The target is a DeoR-like transcriptional repressor C-terminal sensor domain-containing protein.

Target sequence: MGPVADQAIAALHFDLLFLGVHGISVEAGLSTPNLAEAETNRRLVQSARRVVVVADHTKWGTVGLSSFASLGQVDTLVTDSGLPQEARAEVSEHLRRLVVAGEPAEL

Starting nanobody, numbered sequentially rather than by an antibody scheme: EVQLVESGGGVVQPGGSLRLSCVASRISFGLSVMAWYRQTPGNQRDWLATIVSPTLLWYADSVKGRFTVSRDNAKNTVYLQMNSLRPEDTALYYCRDLLEDYWGQGTLVTVSS

Modelled complex:
Amino acid sequence: MGPVADQAIAALHFDLLFLGVHGISVEAGLSTPNLAEAETNRRLVQSARRVVVVADHTKWGTVGLSSFASLGQVDTLVTDSGLPQEARAEVSEHLRRLVVAGEPAEL
Amino acid sequence: EVQLVESGGGVVQPGGSLRLSCVASRISFGLSVMAWYRQTPGNQRDWLATIVSPTLLWYADSVKGRFTVSRDNAKNTVYLQMNSLRPEDTALYYCRDLLEDYWGQGTLVTVSS
Repeated sequence: MGPVADQAIAALHFDLLFLGVHGISVEAGLSTPNLAEAETNRRLVQSARRVVVVADHTKWGTVGLSSFASLGQVDTLVTDSGLPQEARAEVSEHLRRLVVAGEPAEL
Repeated sequence: EVQLVESGGGVVQPGGSLRLSCVASRISFGLSVMAWYRQTPGNQRDWLATIVSPTLLWYADSVKGRFTVSRDNAKNTVYLQMNSLRPEDTALYYCRDLLEDYWGQGTLVTVSS
């Protein structure tokens, strides 16, 4: 409880988990530099019906010490417009849904 | 269905502050990912900030340190506190529900001497 509460930026609801991550990549999935956090996040992902990962573009391609979930376990990734178009194309091949917060909306 | 109404815009001098509000109607607000954007004429909407919870939020580099996003789930409201305003912050400001992809109508902020 204590170390996870100090380091975790997750909000869990019975049907929806919001999860911030240290790193996200195709090969490593979701990762963190903290082993205790990884174990806790693994359990949270297992118990949630939908997982929404929120991470700025700097987390793409970053790999922490321990992976705790694959991209296939993620319902939605919410990120920002700093994510390059090439990376967006790559991530979209491996996620159900990508939401780019900085994308222009139709007027 | 989600309805979003922004308010709090107005005219302010450079260096001033404004607090914008966005009230969400008829939704489970606690299960939303809310964001603020702004738009100047002839340009695309620029993302400013996103909030899920008081500990899960982030900002565009251009406003980091000057703008603060917060939310009050009891009031179904998200706020944008804007400090140290500059003329280039003049824009129409929108809130958006990112998961449902719903937008408000916008509130105008003018920073002028």

All structures and binding effects here are computed, so experiments might tell a different story.

The first mutant is Thr55Ala, in CDR2, where the threonine only grazes the target's Ile9. With this replacement, predicted binding comes out stronger than for the starting nanobody. Ala55 makes no lasting contact, but elsewhere the binder's Val33 meets target Val78, and framework Tyr37 and Arg45 engage target Ala105, the latter through a hydrogen bond between backbones. Binder Trp58 leaves target Val54. The benefit may therefore come from a small resettling of the whole nanobody. This mutant becomes the parent, the design on which further replacements are made.

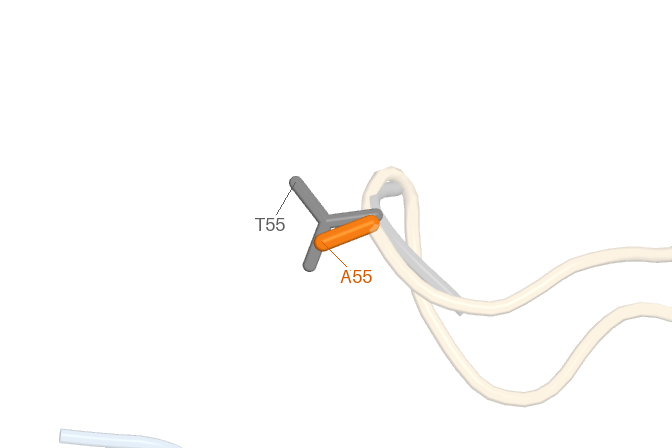
Thr55Ala, with the earlier binder laid onto the new pose, the old side chain gray and the new one orange; target residues, blue in close-ups, are too distant to appear here. These views use one predicted model apiece and draw its polar contacts as dashes; the description keeps to bonds found in a majority of the models.

Ser32Tyr, Val52Gln and Leu98Phe alter all three CDRs together. Ser32 brushes target Phe18, Val52 rests against target Phe18 and Val54, and Leu98 lies on target Val99 while its backbone hydrogen-bonds to target Arg97. Set against the parent, this mutant is predicted to be a far weaker binder. It has no reliable pose from which to read contacts. A polar glutamine on a hydrophobic patch and crowding by the new rings are both plausible causes.

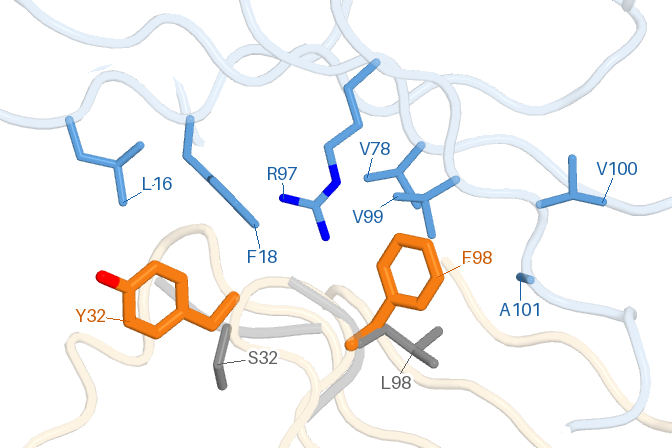
Leu98Phe and Ser32Tyr superposed on the parent's pose, near target Leu16, Phe18, Arg97 and Val99.

Leu31Tyr changes a CDR1 leucine that sits against target Leu16 and Phe18. In the prediction, the mutant is about as good a binder as the parent. The tyrosine keeps both neighbours and also reaches target His13, which suggests that there is room for a ring here but little to earn from the extra contact. The parent keeps its leucine.

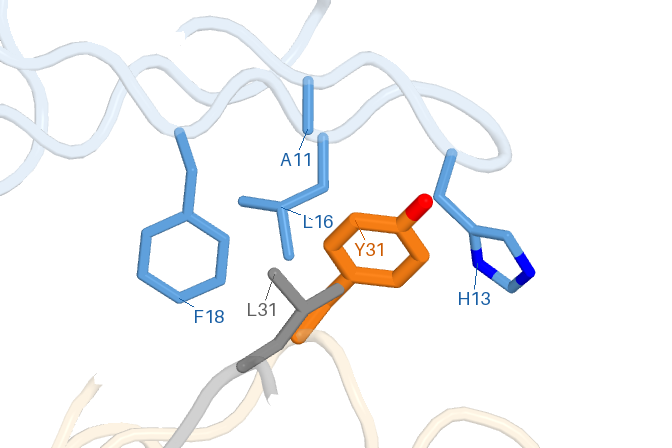
Leu31Tyr beside target Ala11, His13, Leu16 and Phe18.

The next mutant combines Leu31Phe with Leu98Arg and Asp101Glu in CDR3. Leu31 touches target Leu16 and Phe18, Leu98 engages target Arg97 and Val99, and Asp101 has no stable partner. The model expects binding to rise sharply, and all three replacements pass into the new parent. Phe31 covers the same residues as the leucine did. Arg98 preserves its predecessor's contacts and adds a hydrogen bond to the backbone of target Val100, while Glu101 forms a salt bridge with target Arg97, presumably because the extra methylene gives it the reach. The new polar interactions point to CDR3, though this mutant cannot apportion the credit.

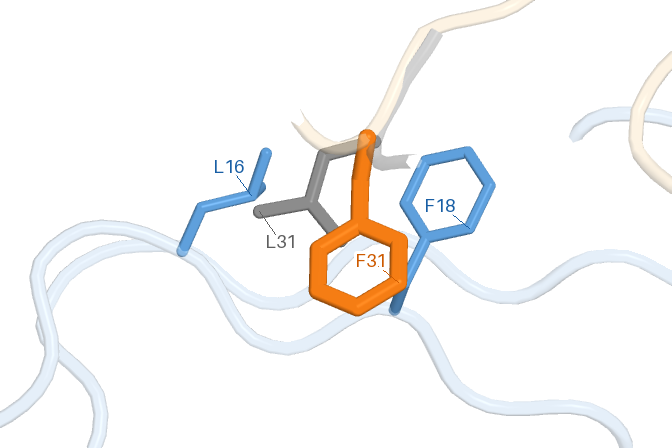
Leu31Phe with target Leu16 and Phe18.

Ser28Asp puts a negative charge on a CDR1 position that makes no persistent contact with the target. Modelled binding comes out about equal to the parent's. The aspartate just skims target His13, and binder Phe31 picks up target Ala11. Position 28 seems too peripheral for the charge to matter, and the serine stays.

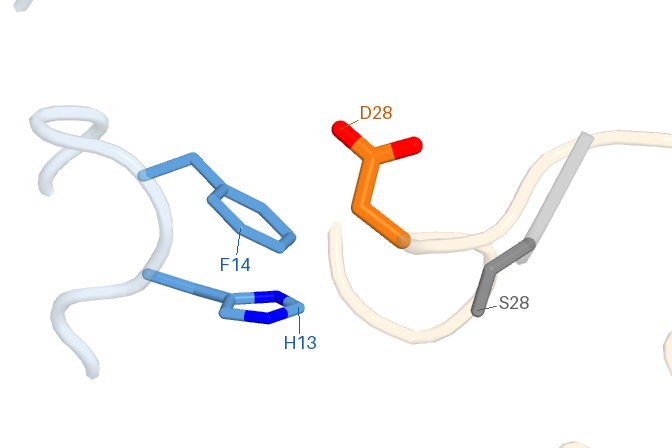
Ser28Asp near target His13 and Phe14, with the earlier binder laid onto the new pose.

Trp58Tyr replaces a CDR2 tryptophan that, in this parent, lies against target Asp56, Asp80 and Ala101 and hydrogen-bonds to that same Asp80. Compared with the parent, the mutant is a much weaker binder in the model. Tyrosine retains only target Ala101, and the losses spread: binder Val33 leaves target Val78, binder Leu56 leaves target Val54, and binder Arg98 loses its backbone hydrogen bond to target Arg97. A single ring apparently cannot span the surface that the indole covers.

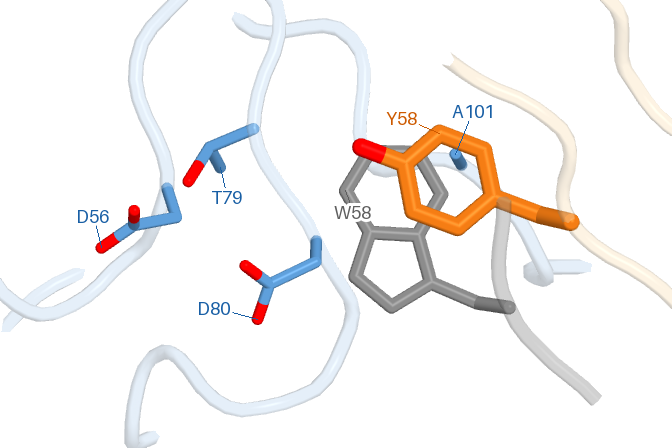
Trp58Tyr among target Asp56, Thr79, Asp80 and Ala101.

Trp58Leu puts a branched aliphatic side chain where the indole meets those two target aspartates and the alanine. This mutant is predicted to be a far worse binder than the parent. The leucine scarcely reaches target Ala101. In CDR3, Leu99 gains target Thr76, but Arg98 loses its hydrogen bonds to target Arg97 and Val100, and the Glu101 salt bridge breaks. Hydrophobicity alone seems insufficient, and the tryptophan may help hold the nanobody at the angle that CDR3 needs.

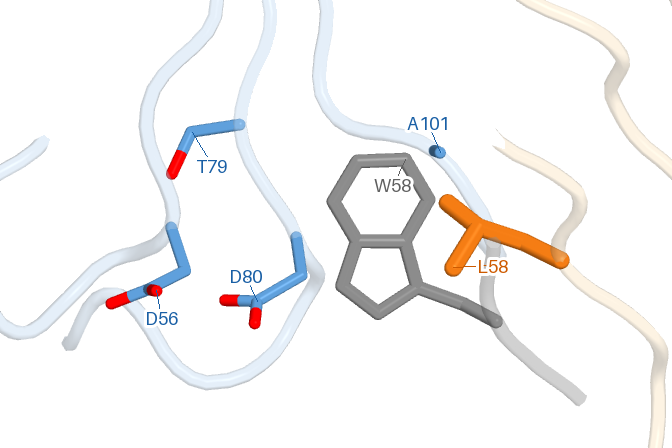
Trp58Leu with target Asp56, Thr79, Asp80 and Ala101.

Trp58Arg offers a positive charge to target Asp56 and Asp80, both of which the tryptophan touches. The model expects binding to fall steeply. No salt bridge appears, the arginine makes only glancing contact with target Ala101, and binder Arg98 again loses its hydrogen bonds. Despite its acidic residues, this site seems to prefer a broad, rigid ring to a flexible cation. Trp58 stays.

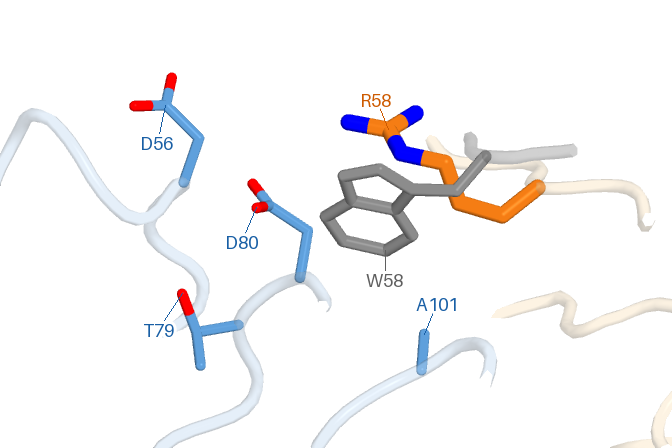
Trp58Arg alongside target Asp56, Thr79, Asp80 and Ala101.

Arg98Tyr changes the CDR3 arginine that lies along target Val99, bonds through its own backbone to target Arg97, and hydrogen-bonds to the backbone of target Val100. Binding probably deteriorates a great deal, according to the prediction. Tyrosine contacts target Val99 and Ala101 but makes neither hydrogen bond, and binder Trp58 loses its bond to target Asp80. A likely reading is that the stiff ring keeps CDR3 from lining up with this target strand, a cost the added packing cannot repay.

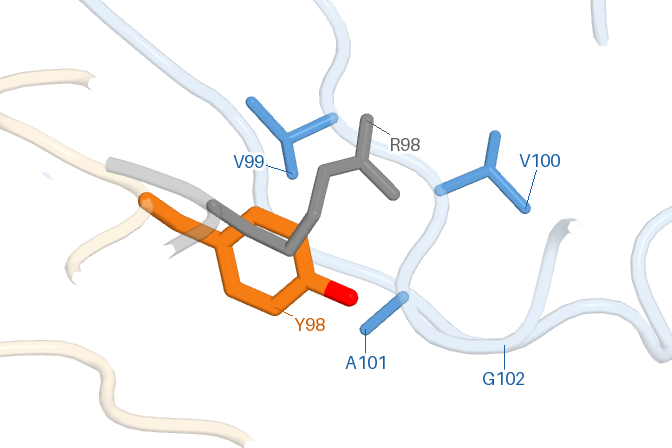
Arg98Tyr beside target Val99, Val100, Ala101 and Gly102.

Ser32Thr, Val52Gly and Leu56Tyr come as a set. Binder Ser32 lightly touches target Phe18, while in CDR2 Val52 covers target Phe18 and Val54, and Leu56 shares the latter. With these replacements, computed binding comes out far weaker than for the parent, and the model cannot place the nanobody with confidence. Glycine would strip away hydrophobic contact and loosen the loop, and tyrosine might crowd its surroundings, but their effects cannot be separated from each other or from the threonine's.

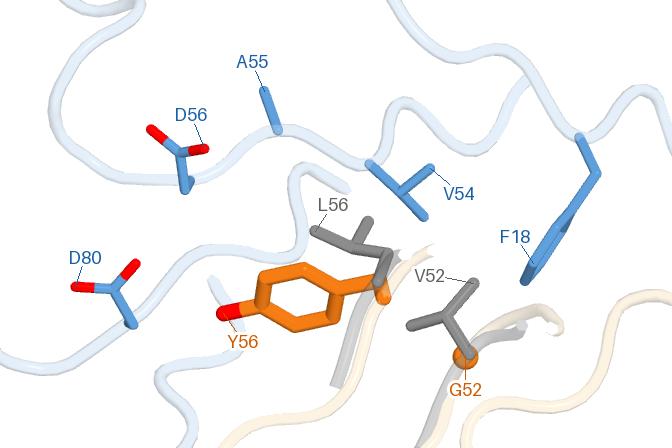
Leu56Tyr and Val52Gly laid onto the parent's pose, with target Phe18, Val54, Asp56 and Asp80.

Another mutant carries Val33Tyr, Val52Glu, Trp58Arg and Arg98Trp. Between them, the two valines cover target Phe18, Val54 and Val78; Trp58 lies on target Asp56, Asp80 and Ala101; and Arg98 follows the target strand from Arg97 to Val100. Against the parent, this is predicted to be a much weaker binder, and no trustworthy complex emerges. Trp58Arg was very costly by itself and could suffice as an explanation, though a carboxylate facing hydrophobic residues is unlikely to help.

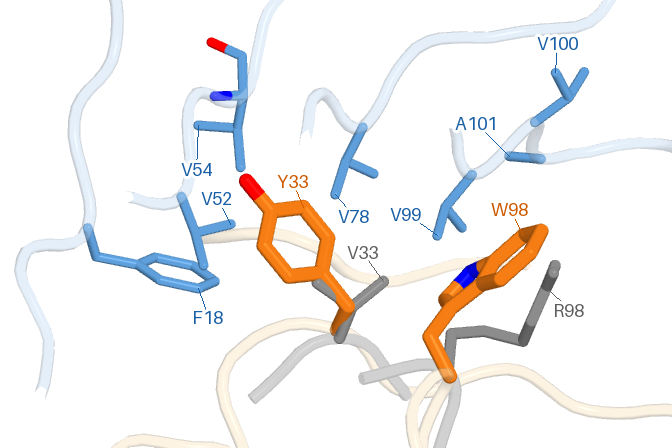
Arg98Trp and Val33Tyr superposed on the parent's pose, near target Phe18, Val54, Val78 and Val99.

Phe31His, Leu56Thr and Leu99Asp make one position in each CDR more polar. Phe31 contacts target Leu16 and Phe18, Leu56 contacts target Val54, and Leu99 nestles against target Phe18 and Val52 with its backbone bonded to target Arg97. The mutant is a far worse binder than the parent in the calculation, which leaves its position on the target uncertain. Burying polar groups on these nonpolar strands would mean shedding water with little in return, a reasonable explanation for the set as a whole.

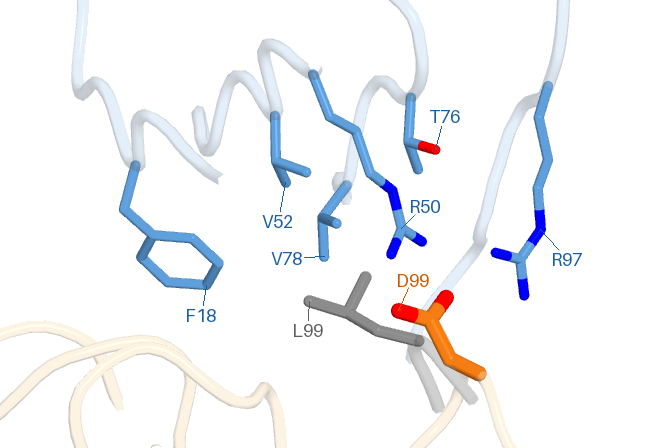
Leu99Asp laid onto the parent's pose, among target Phe18, Arg50, Val52 and Arg97.

Phe31Met, Trp58Phe and Arg98Leu all introduce nonpolar side chains, at positions that respectively touch target Leu16 and Phe18, the surface around target Asp80, and the strand around target Val99. The model expects a large fall in binding. Met31 finds no stable contact. Phe58 reaches target Asp80 and Ala101 but lacks the indole's hydrogen bond donor, and Leu98 keeps only its packing against target Val99. Leu98 did make the backbone bond to target Arg97 in an earlier parent, so its absence here may reflect the other replacements.

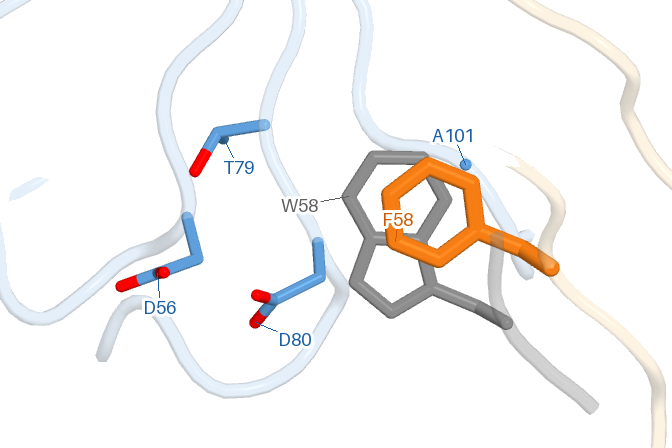
Trp58Phe with target Asp56, Thr79, Asp80 and Ala101.

Phe31Ile, on its own, exchanges the ring lying on target Leu16 and Phe18 for a branched chain. Predicted binding persists essentially unchanged, and the parent keeps Phe31. Isoleucine touches the same residues, so aromaticity appears unnecessary here. That strengthens the suspicion that the earlier gain accompanying Leu31Phe came mainly from the CDR3 replacements.

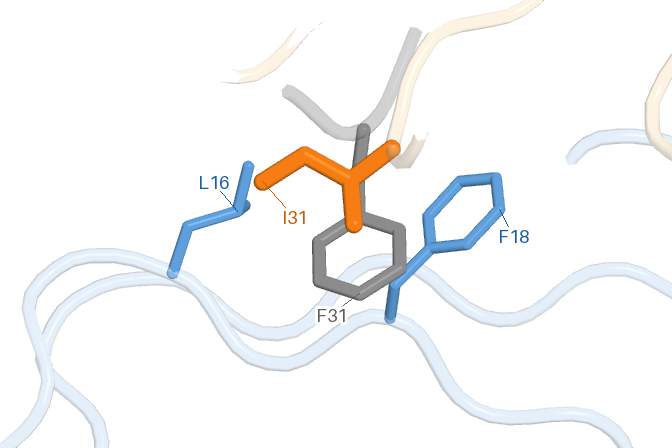
Phe31Ile against target Leu16 and Phe18.

Glu100Asp shortens the CDR3 side chain that forms a salt bridge with target Arg50. Computed binding comes out level with the parent's. Aspartate maintains the bridge, so either length seems able to deliver the charge. Binder Arg98 also comes close to the similarly charged target Arg97, with no evident net cost. Glu100 is retained.

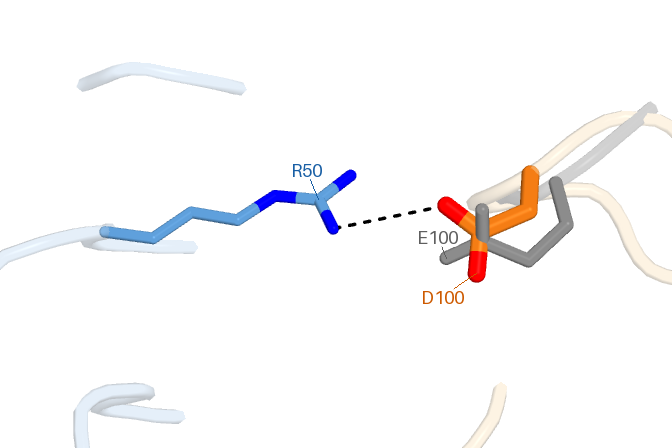
Glu100Asp with target Arg50.

Phe29Val and Val33Ile in CDR1 are next combined with Pro54Glu and Leu56His in CDR2. Phe29 and Pro54 have no steady partners, whereas Val33 touches target Phe18 and Val78, and Leu56 touches target Val54. Set against the parent, this mutant is predicted to be a stronger binder, and it becomes the new parent. Val29 and Glu54 still make no lasting contact, Ile33 keeps only target Val78, and His56 spans target Ile9 and Val54.

The rest of the interface adjusts. Binder Trp58 gains target Val78 but loses its hydrogen bond to target Asp80, and binder Leu99 trades target Val52 for Arg50. Binder Arg98 gives up its bond to target Val100 and sits near the positive charge of target Arg97. These mixed changes do not clearly explain the gain or single out one replacement, but they suggest that those particular hydrogen bonds are dispensable.

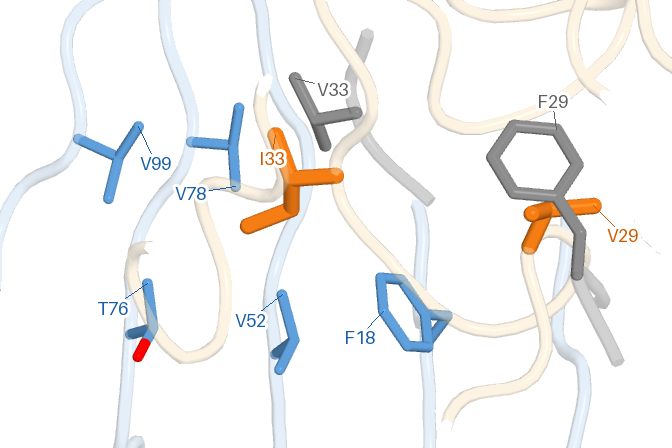
Val33Ile and Phe29Val, with target Phe18, Val52, Thr76, Val78 and Val99.

Phe31Glu, Ile33Trp and Thr50His are made on that parent, where Phe31 touches target Ala11, His13 and Phe18, Ile33 touches target Val78, and Thr50 in CDR2 touches target Ala101. The mutant is modelled as a far worse binder, without a dependable pose. Larger side chains at 33 and 50 may hold the surfaces apart, and glutamate would put a charge on a mostly nonpolar patch. None of the three is kept.

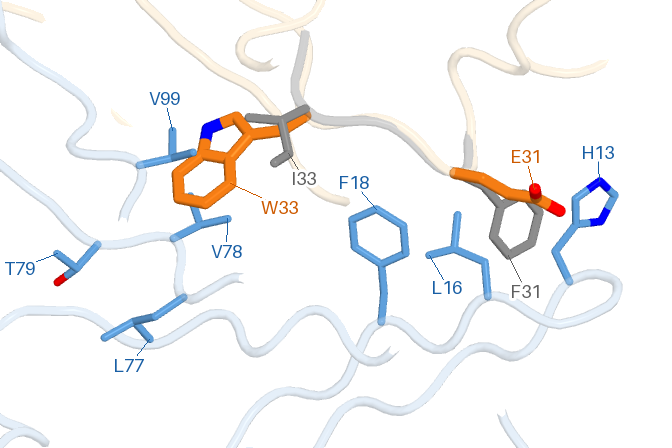
Ile33Trp and Phe31Glu superposed on the parent's pose, near target His13, Leu16, Phe18 and Val78.

Ser28Asp returns in the current background, where the serine just brushes target His13. The model expects binding to hold. Aspartate makes the same marginal contact, again consistent with a tolerant position at the rim, and the parent is left as it is.

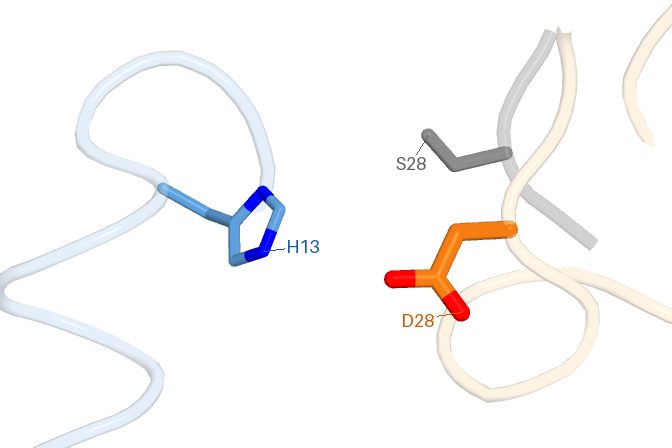
Ser28Asp beside target His13.

The best design overall is thus the parent carrying Phe29Val, Leu31Phe, Val33Ile, Pro54Glu, Thr55Ala, Leu56His, Leu98Arg and Asp101Glu. It is predicted to bind far better than the starting nanobody, with a confidently modelled interface.

Final sequence: EVQLVESGGGVVQPGGSLRLSCVASRISVGFSIMAWYRQTPGNQRDWLATIVSEAHLWYADSVKGRFTVSRDNAKNTVYLQMNSLRPEDTALYYCRDRLEEYWGQGTLVTVSS

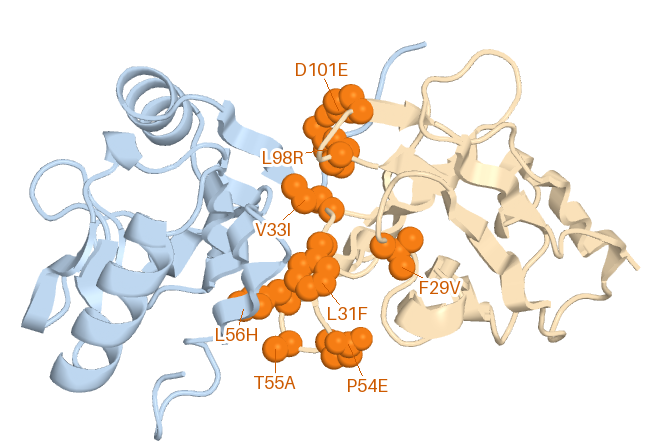
The whole final complex, with the target pale blue, the binder pale orange and the side chains that differ from the start as orange spheres.

For this target, the predictions favor a binder that covers the hydrophobic strand surface around target Phe18, Val54 and Val78 and secures its edge with polar interactions. The clearest preference is for tryptophan at binder position 58, probably for its breadth, since tyrosine, leucine and arginine each cost a great deal. In CDR3, the favored arrangement has Arg98 and Leu99 bonding through their backbones to target Arg97, Glu101 pairing with that arginine's charge, and either acidic residue at 100 facing target Arg50. Framework Tyr37, Gln44, Arg45, Trp47 and Trp103 hold the target's C-terminal stretch, though they were never varied.

Binder position 31 accepts leucine, isoleucine, phenylalanine or tyrosine, and position 28 takes serine or aspartate equally well. The favored designs have valine or isoleucine at 33, threonine at 50, valine at 52, and leucine or histidine at 56, although that evidence comes only from combined replacements. The predictions argue directly against giving up Trp58 or putting tyrosine at 98. More tentatively, they argue against bulky rings at 33, glycine or polar residues at 52, and acidic side chains at 31 or 99.